A binder for this site on the 2Fe-2S ferredoxin from Pleurocapsales had to cover two kinds of surface at once: β-strands that mix aliphatic and polar side chains, and a glycine-rich loop that offers mostly backbone. All structures and binding outcomes here were computed, with no experimental measurements behind them.

Target sequence: MNNTVLVCQNLSCQSCGSAQVLKAFQAYSISDTTIVGSGCLGQCGNGPMVLILPQEIWYNKVSPDEVKILVEQHLLKGQPVKSMLYRVKHPNLQ

Starting minibinder, 66 residues: SVFDEVYRIIYDLAMEDITKGIEAFNELMKYLRRNGITSPEDKERFQEIYIRAIKDAILEQQRANQ

Structure prediction before any mutation:
Amino acid sequence: MNNTVLVCQNLSCQSCGSAQVLKAFQAYSISDTTIVGSGCLGQCGNGPMVLILPQEIWYNKVSPDEVKILVEQHLLKGQPVKSMLYRVKHPNLQ
Amino acid sequence: SVFDEVYRIIYDLAMEDITKGIEAFNELMKYLRRNGITSPEDKERFQEIYIRAIKDAILEQQRANQ
């Protein structure tokens, strides 16, 4: 199953550390996963934003140290990290 | 419409290579920002179309591989 991890690199997300978030994802060697910097995803006032496709799971305010959790739970085990979900896109609680 | 054309371009590129579709969107956004030529409503529409096109391409590739 191929995951595509979009890390927003819009200027507002970069001012909140999204370049470091992208680097943190890229430090992992995950087969079947594409990790790419993306232009604005439309939610960048809540950055750093991460969108994982095809499930269309949105995470907001992602810090570089939280990347490990996303890799281990979501990318490797297929389990979205409910505590980190962007609630505007996922109004259900964790 | 221009939105339909953008969807098709990104989708077709993503079907070749997901990163090509994403890069095409990144270049579109750089162009629009550099030239200051898109309304907030049009920018939001391009973002929605982009996400849809990439998702559709991923799902179609998964279906074709079954």

The binder faced the target with its second and third helices. Each trial introduced substitutions into the best binder so far, the reference.

The first trial was p.Asn26Arg/p.Tyr50Asn. Asn26, on helix 2, had hydrogen-bonded to the backbone of target Gly37 and Gly39, and Tyr50, on helix 3, to target Ser38. The variant was expected to fall short of the reference in binding. Arg26 merely rested against the loop and Asn50 made no steady contact, suggesting that neither could reproduce the hydrogen-bond geometry.

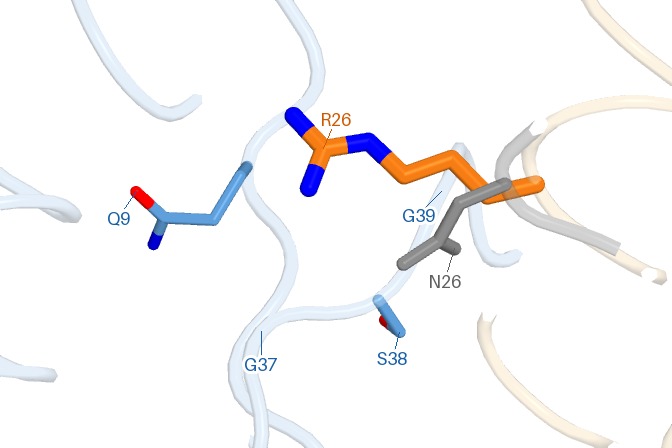
The p.Asn26Arg site near target Gly37, Ser38 and Gly39, with the old side chain gray, the new one orange and target residues blue. Throughout, dashed lines are the polar contacts of just the one model drawn; some don't hold up in repeat predictions, and the text doesn't count them.

Next came p.Thr19Ala/p.Phe25Ala/p.Tyr50Val/p.Lys55Leu. Thr19 had grazed target Thr34 and Val36, Phe25 had covered target Gly39, Tyr50 had bonded to target Ser38, and Lys55 had formed a salt bridge with target Glu56. The variant lost heavily on predicted affinity. It could not be placed reliably, perhaps because several anchors went at once.

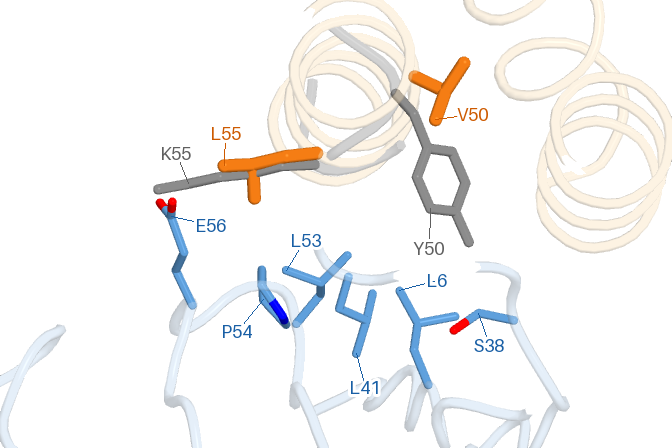
The p.Tyr50Val/p.Lys55Leu sites with target Ser38, Leu53 and Glu56.

In p.Ile18Lys/p.Lys55Met, the salt-bridging lysine changed along with an isoleucine that had brushed target Thr4. Modelled binding was greatly diminished. Lys18 hydrogen-bonded to target Thr4 and Thr34, while Met55 lay against target Leu53 and Glu56 without pairing charges. Binder Asn26 also lost its backbone bonds, and these losses apparently outweighed the gains.

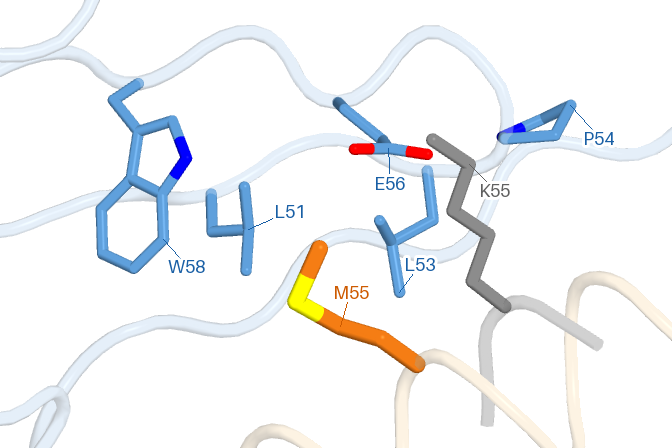
The p.Lys55Met site with target Leu53, Pro54 and Glu56.

Of the residues replaced in p.Phe25Tyr/p.Ile49Val/p.Gln61Arg, only Phe25 had a steady partner, target Gly39. The predicted binding outlook was positive, and this became the reference. Tyr25 kept the packing and added a hydrogen bond to the backbone of target Cys40. A hydroxyl meeting exposed backbone seemed the likeliest explanation, although it was not tested alone.

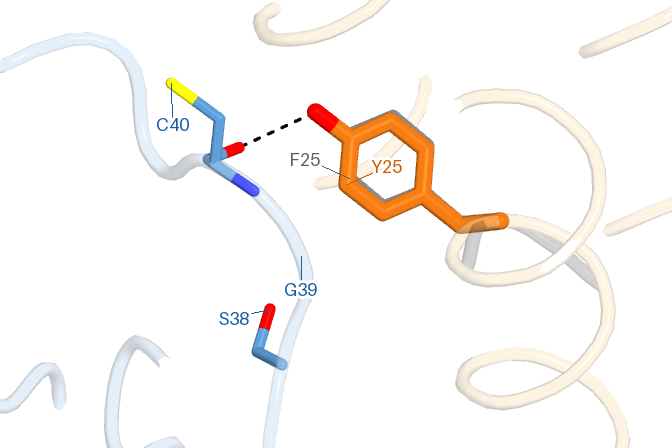
The p.Phe25Tyr site with target Ser38, Gly39 and Cys40.

The trial p.Ile22Tyr/p.Gln47Arg/p.Lys55Asp/p.Ile58Ala spanned both helices. Ile22 had touched target Leu6 and Val36; Gln47, target Gly42; Lys55, target Pro54 and Glu56; and Ile58, target Thr4, Leu53 and Pro54. The variant was predicted to associate far less readily than the reference. No trustworthy arrangement emerged, leaving crowding by Tyr22 and repulsion between Asp55 and target Glu56 as conjectures.

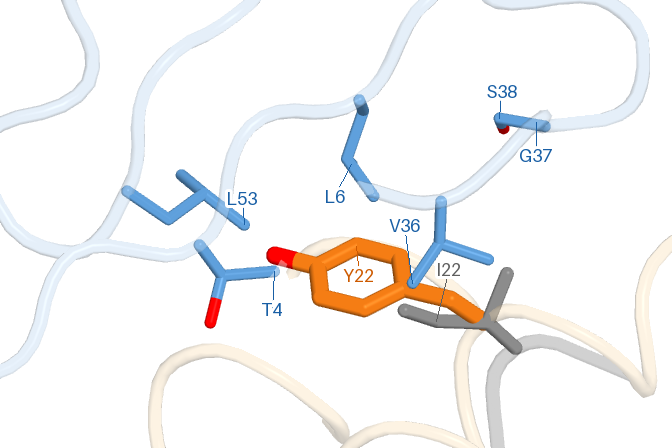
The p.Ile22Tyr site near target Leu6 and Val36, with the variant laid onto the earlier design's pose.

With p.Tyr11Phe/p.Gln62Glu, the changes fell on a helix 1 tyrosine without steady contacts and a glutamine bonded to the backbone of target Asn2. The computed interaction was essentially preserved, and the reference stayed. Glu62 kept that bond, which plausibly explained the small effect, though binder Ile58 slipped off target Thr4.

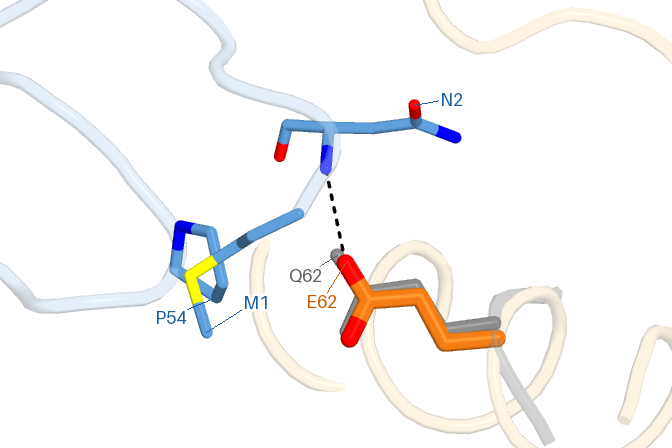
The p.Gln62Glu site with target Met1, Asn2 and Pro54.

Then came p.Ile18Glu/p.Asn26Lys/p.Gln47Phe/p.Gln62His. The old residues had, respectively, grazed target Thr4, bonded to the loop backbone, touched target Gly42 and bonded to target Asn2. The variant was expected to fall far short in binding. Glu18 bonded to target Thr4 and Phe47 spread over the loop, but Lys26 and His62 disengaged, and binder Tyr50 lost its hydrogen bond. Extra packing apparently could not replace those polar contacts.

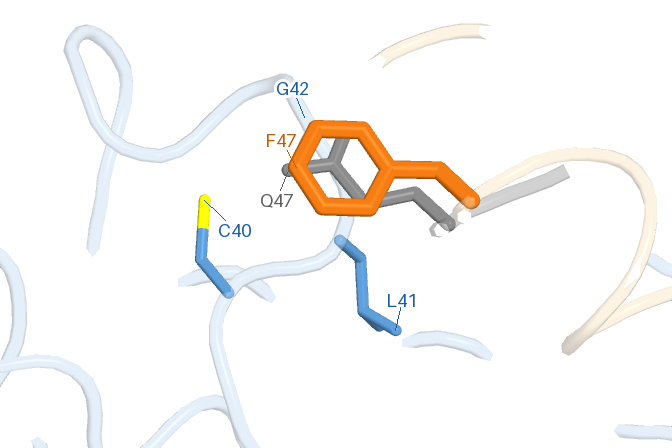
The p.Gln47Phe site with target Cys40, Leu41 and Gly42.

Before p.Arg33Leu/p.Gln47Leu/p.Lys55Arg, Arg33 had no steady partner, Gln47 touched target Gly42, and Lys55 paired with target Glu56. Against the reference, the variant lost on predicted affinity. Leu47 met target Leu41, and Arg55 stayed on target Pro54 but formed no salt bridge, so charge alone seemed insufficient. Binder Asn26 also released the loop.

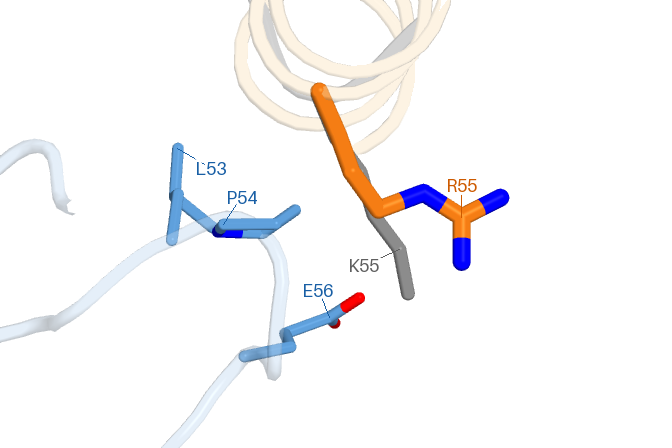
The p.Lys55Arg site with target Leu53, Pro54 and Glu56.

The substitutions p.Ile18Val/p.Tyr25Arg/p.Ile54Val shortened two isoleucines, beside target Thr4 and Leu53, and replaced the ring over target Gly39. Modelled binding was diminished. Both valines kept those neighbours, and Arg25 even retained the bond to target Cys40. The cost may have lain next door, where binder Asn26 lost both backbone bonds.

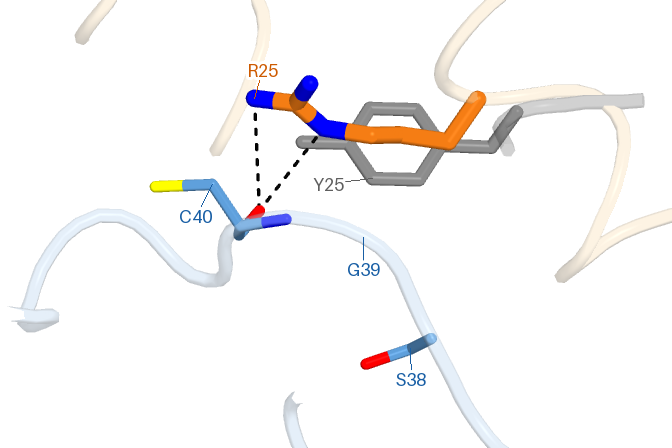
The p.Tyr25Arg site with target Ser38, Gly39 and Cys40.

In p.Ile22Phe/p.Tyr25Asp/p.Arg33Asn/p.Gln47Ser, Ile22 had sat on target Leu6 and Val36, Tyr25 and Gln47 on the loop, and Arg33 on nothing steadily. The predicted outlook was strongly negative. Phe22 kept only target Val36, Asp25 disengaged, and binder Asn26 let go. Ser47 bonded to the backbone of target Cys40, probably too little to offset the losses along helix 2.

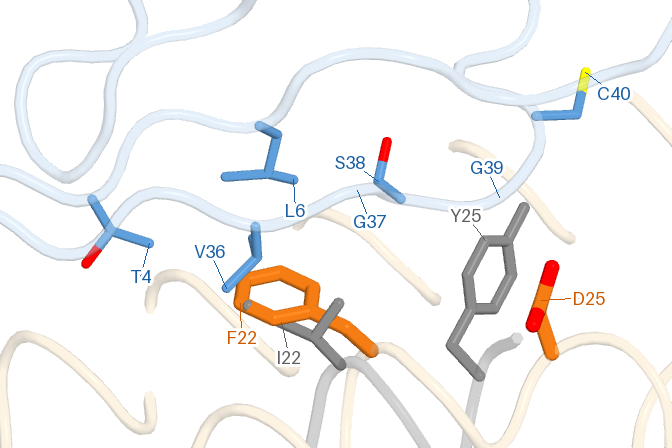
The p.Ile22Phe/p.Tyr25Asp sites with target Leu6, Val36, Gly39 and Cys40.

Next was p.Thr19Val/p.Ile22Val/p.Pro40Glu/p.Ile58Thr. Thr19 had skimmed target Val36, Ile22 had covered it and target Leu6, Pro40 had no steady contact, and Ile58 had lain across target Thr4, Leu53 and Pro54. The variant was predicted to associate more readily and became the reference. Both valines packed against target Val36, Thr58 hydrogen-bonded to target Thr4, and binder Ile18 settled onto target Thr4 and Thr34. Compact β-branched residues may have seated the helices better, though no single substitution could be credited.

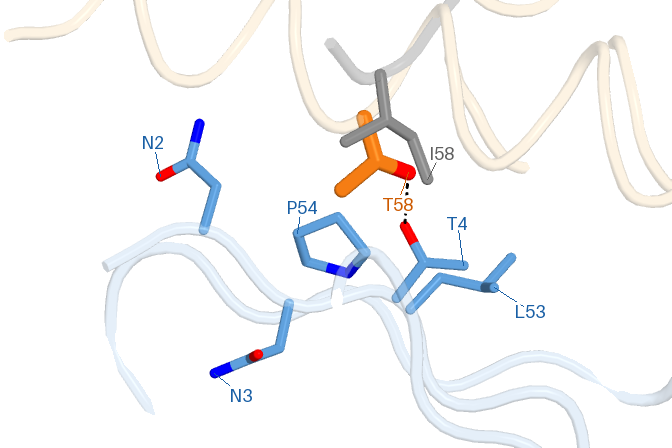
The p.Ile58Thr site with target Thr4, Leu53 and Pro54.

The trial p.Lys55Arg/p.Leu59Asp/p.Arg61Leu altered the salt-bridging lysine, a leucine on target Pro54 and an arginine just reaching target Asn2. The computed interaction was weakened. Here Arg55 kept the bridge and Asp59 still touched the proline, but binder Asn26 and Tyr50 lost their hydrogen bonds. A carboxylate probably suited the nonpolar ring poorly; the distant losses had no obvious cause.

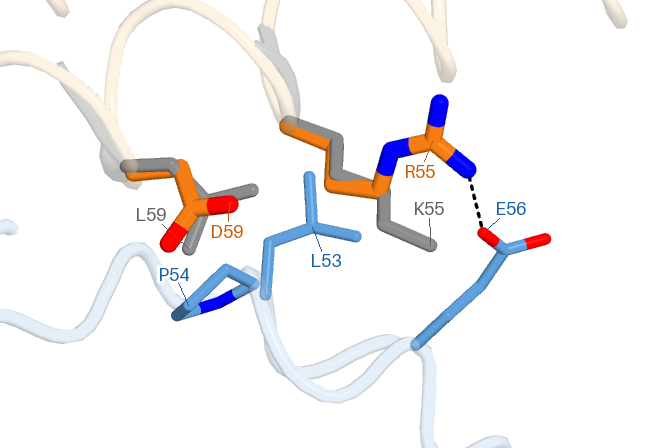
The p.Lys55Arg/p.Leu59Asp sites with target Leu53, Pro54 and Glu56.

In p.Lys43Met/p.Ile54Met/p.Thr58Ile/p.Asn65Gln, two of the old residues had steady contacts: Ile54 with target Thr4 and Leu53, and Thr58 with target Thr4 and Pro54. The variant was expected to bind less well. Met54 scarcely reached the target, Ile58 packed without a hydrogen bond, and binder Asn26 lost its backbone bonds. A new bond from Gln65 to target Asn2 apparently did not compensate.

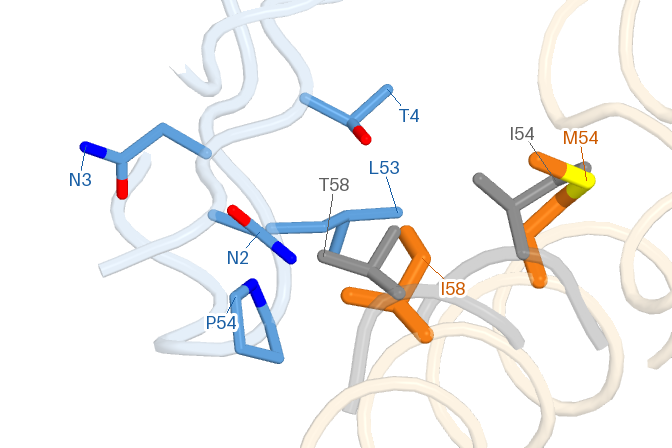
The p.Ile54Met/p.Thr58Ile sites with target Thr4, Leu53 and Pro54.

Before p.Val22Thr/p.Lys55Leu/p.Gln62Ser, Val22 rested on target Val36 and Ser38, Lys55 paired with target Glu56, and Gln62 held target Met1 and Asn2. The variant lost badly on predicted affinity. The binder shifted, with Thr22 bonding to the backbone of target Gly39, the salt bridge gone and Ser62 detached. Losing those separate holds may have let it slide.

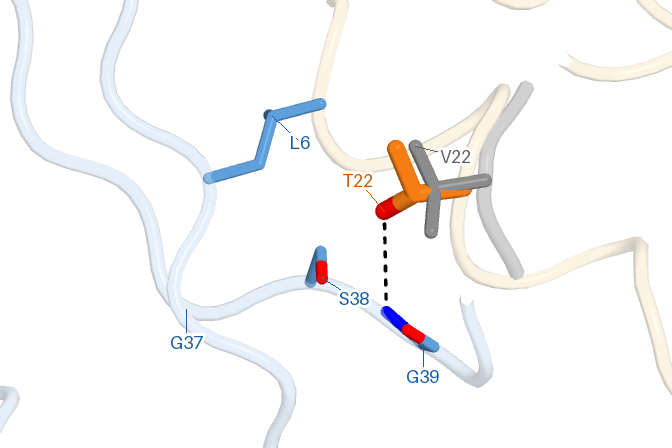
The p.Val22Thr site near target Ser38 and Gly39, with the old binder laid onto the new pose.

The substitutions p.Ile51Ala/p.Ile54Val/p.Gln62Tyr all lay on helix 3. Ile51 had nestled among target Leu41, Leu51 and Trp58, Ile54 against target Thr4 and Leu53, and Gln62 at the target's N-terminus. Modelled binding was sharply diminished. Ala51 hardly touched anything, Val54 kept only target Leu53, and Tyr62 packed without a hydrogen bond. Uncovering the hydrophobic patch was a plausible cause, though not an isolated one.

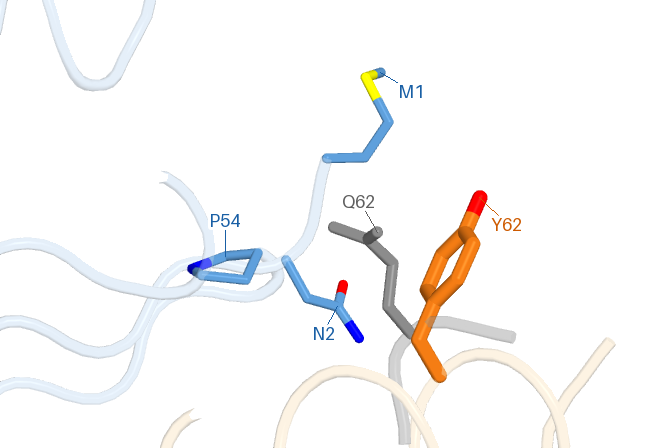
The p.Gln62Tyr site with target Met1, Asn2 and Pro54.

In p.Glu5Thr/p.Gln62Glu, Glu5 on helix 1 had no steady contact, while Gln62 had touched target Met1 and bonded to target Asn2. The predicted outlook was positive, and both substitutions were carried forward. Glu62 kept the packing without the bond, and binder Thr58 gained contact with target Asn2. These contacts did not readily explain the gain, especially as Glu62 had earlier appeared in a tie.

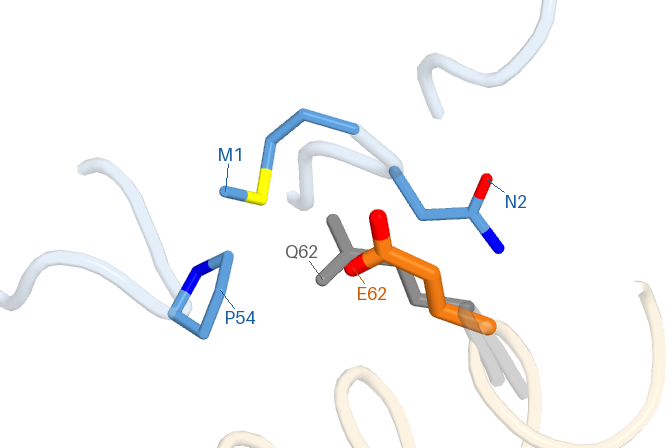
The p.Gln62Glu site beside target Met1, Asn2 and Pro54.

The pair p.Lys30Asp/p.Lys43Leu replaced lysines on helices 2 and 3, neither in steady contact with the target. The variant was predicted to associate about as readily as the reference, which was retained. The new residues found no partners either, so their charge and shape presumably mattered little.

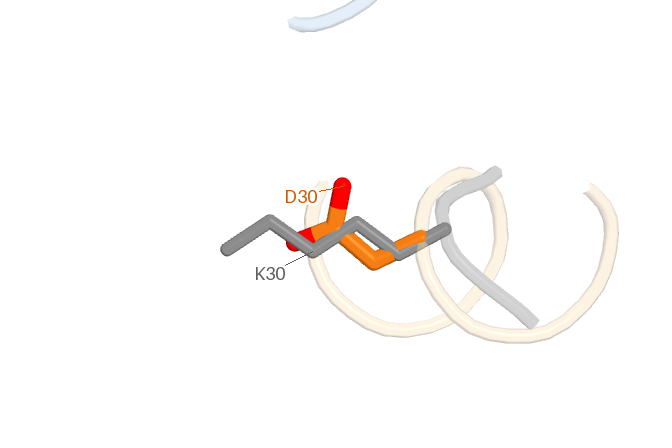
The p.Lys30Asp site, with no target residue close enough to be drawn.

The best design overall combined p.Phe25Tyr/p.Ile49Val/p.Gln61Arg, p.Thr19Val/p.Ile22Val/p.Pro40Glu/p.Ile58Thr and p.Glu5Thr/p.Gln62Glu. It was predicted to bind far better than the start, through a confidently modelled interface.

Its sequence: SVFDTVYRIIYDLAMEDIVKGVEAYNELMKYLRRNGITSEEDKERFQEVYIRAIKDATLERERANQ

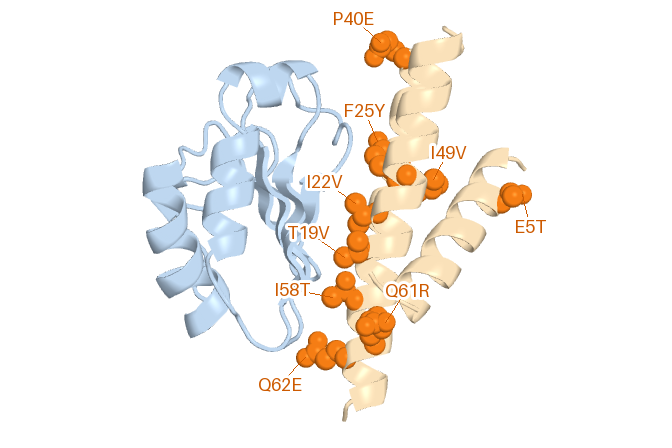
The whole final complex, with the target pale blue, the binder pale orange and side chains that differ from the start as orange spheres.

On helix 2, the predictions favored branched aliphatic residues at binder positions 18, 19 and 22 against the target's strands, with Tyr25 and Asn26 hydrogen-bonding to the loop backbone. Every variant that lost the Asn26 bonds fared worse, even when the asparagine itself was unchanged. On helix 3, they favored Tyr50 bonding to target Ser38, isoleucines at 51 and 54 over the hydrophobic surface, Lys55 opposite target Glu56, Thr58 beside target Thr4, Leu59 on target Pro54, and glutamate or glutamine at 62. With the caveat that substitutions always came in groups, they argued against aromatic or polar residues at binder position 22, removing the ring at 25, long cations at 26, trimming 51 or 54, and replacing Lys55.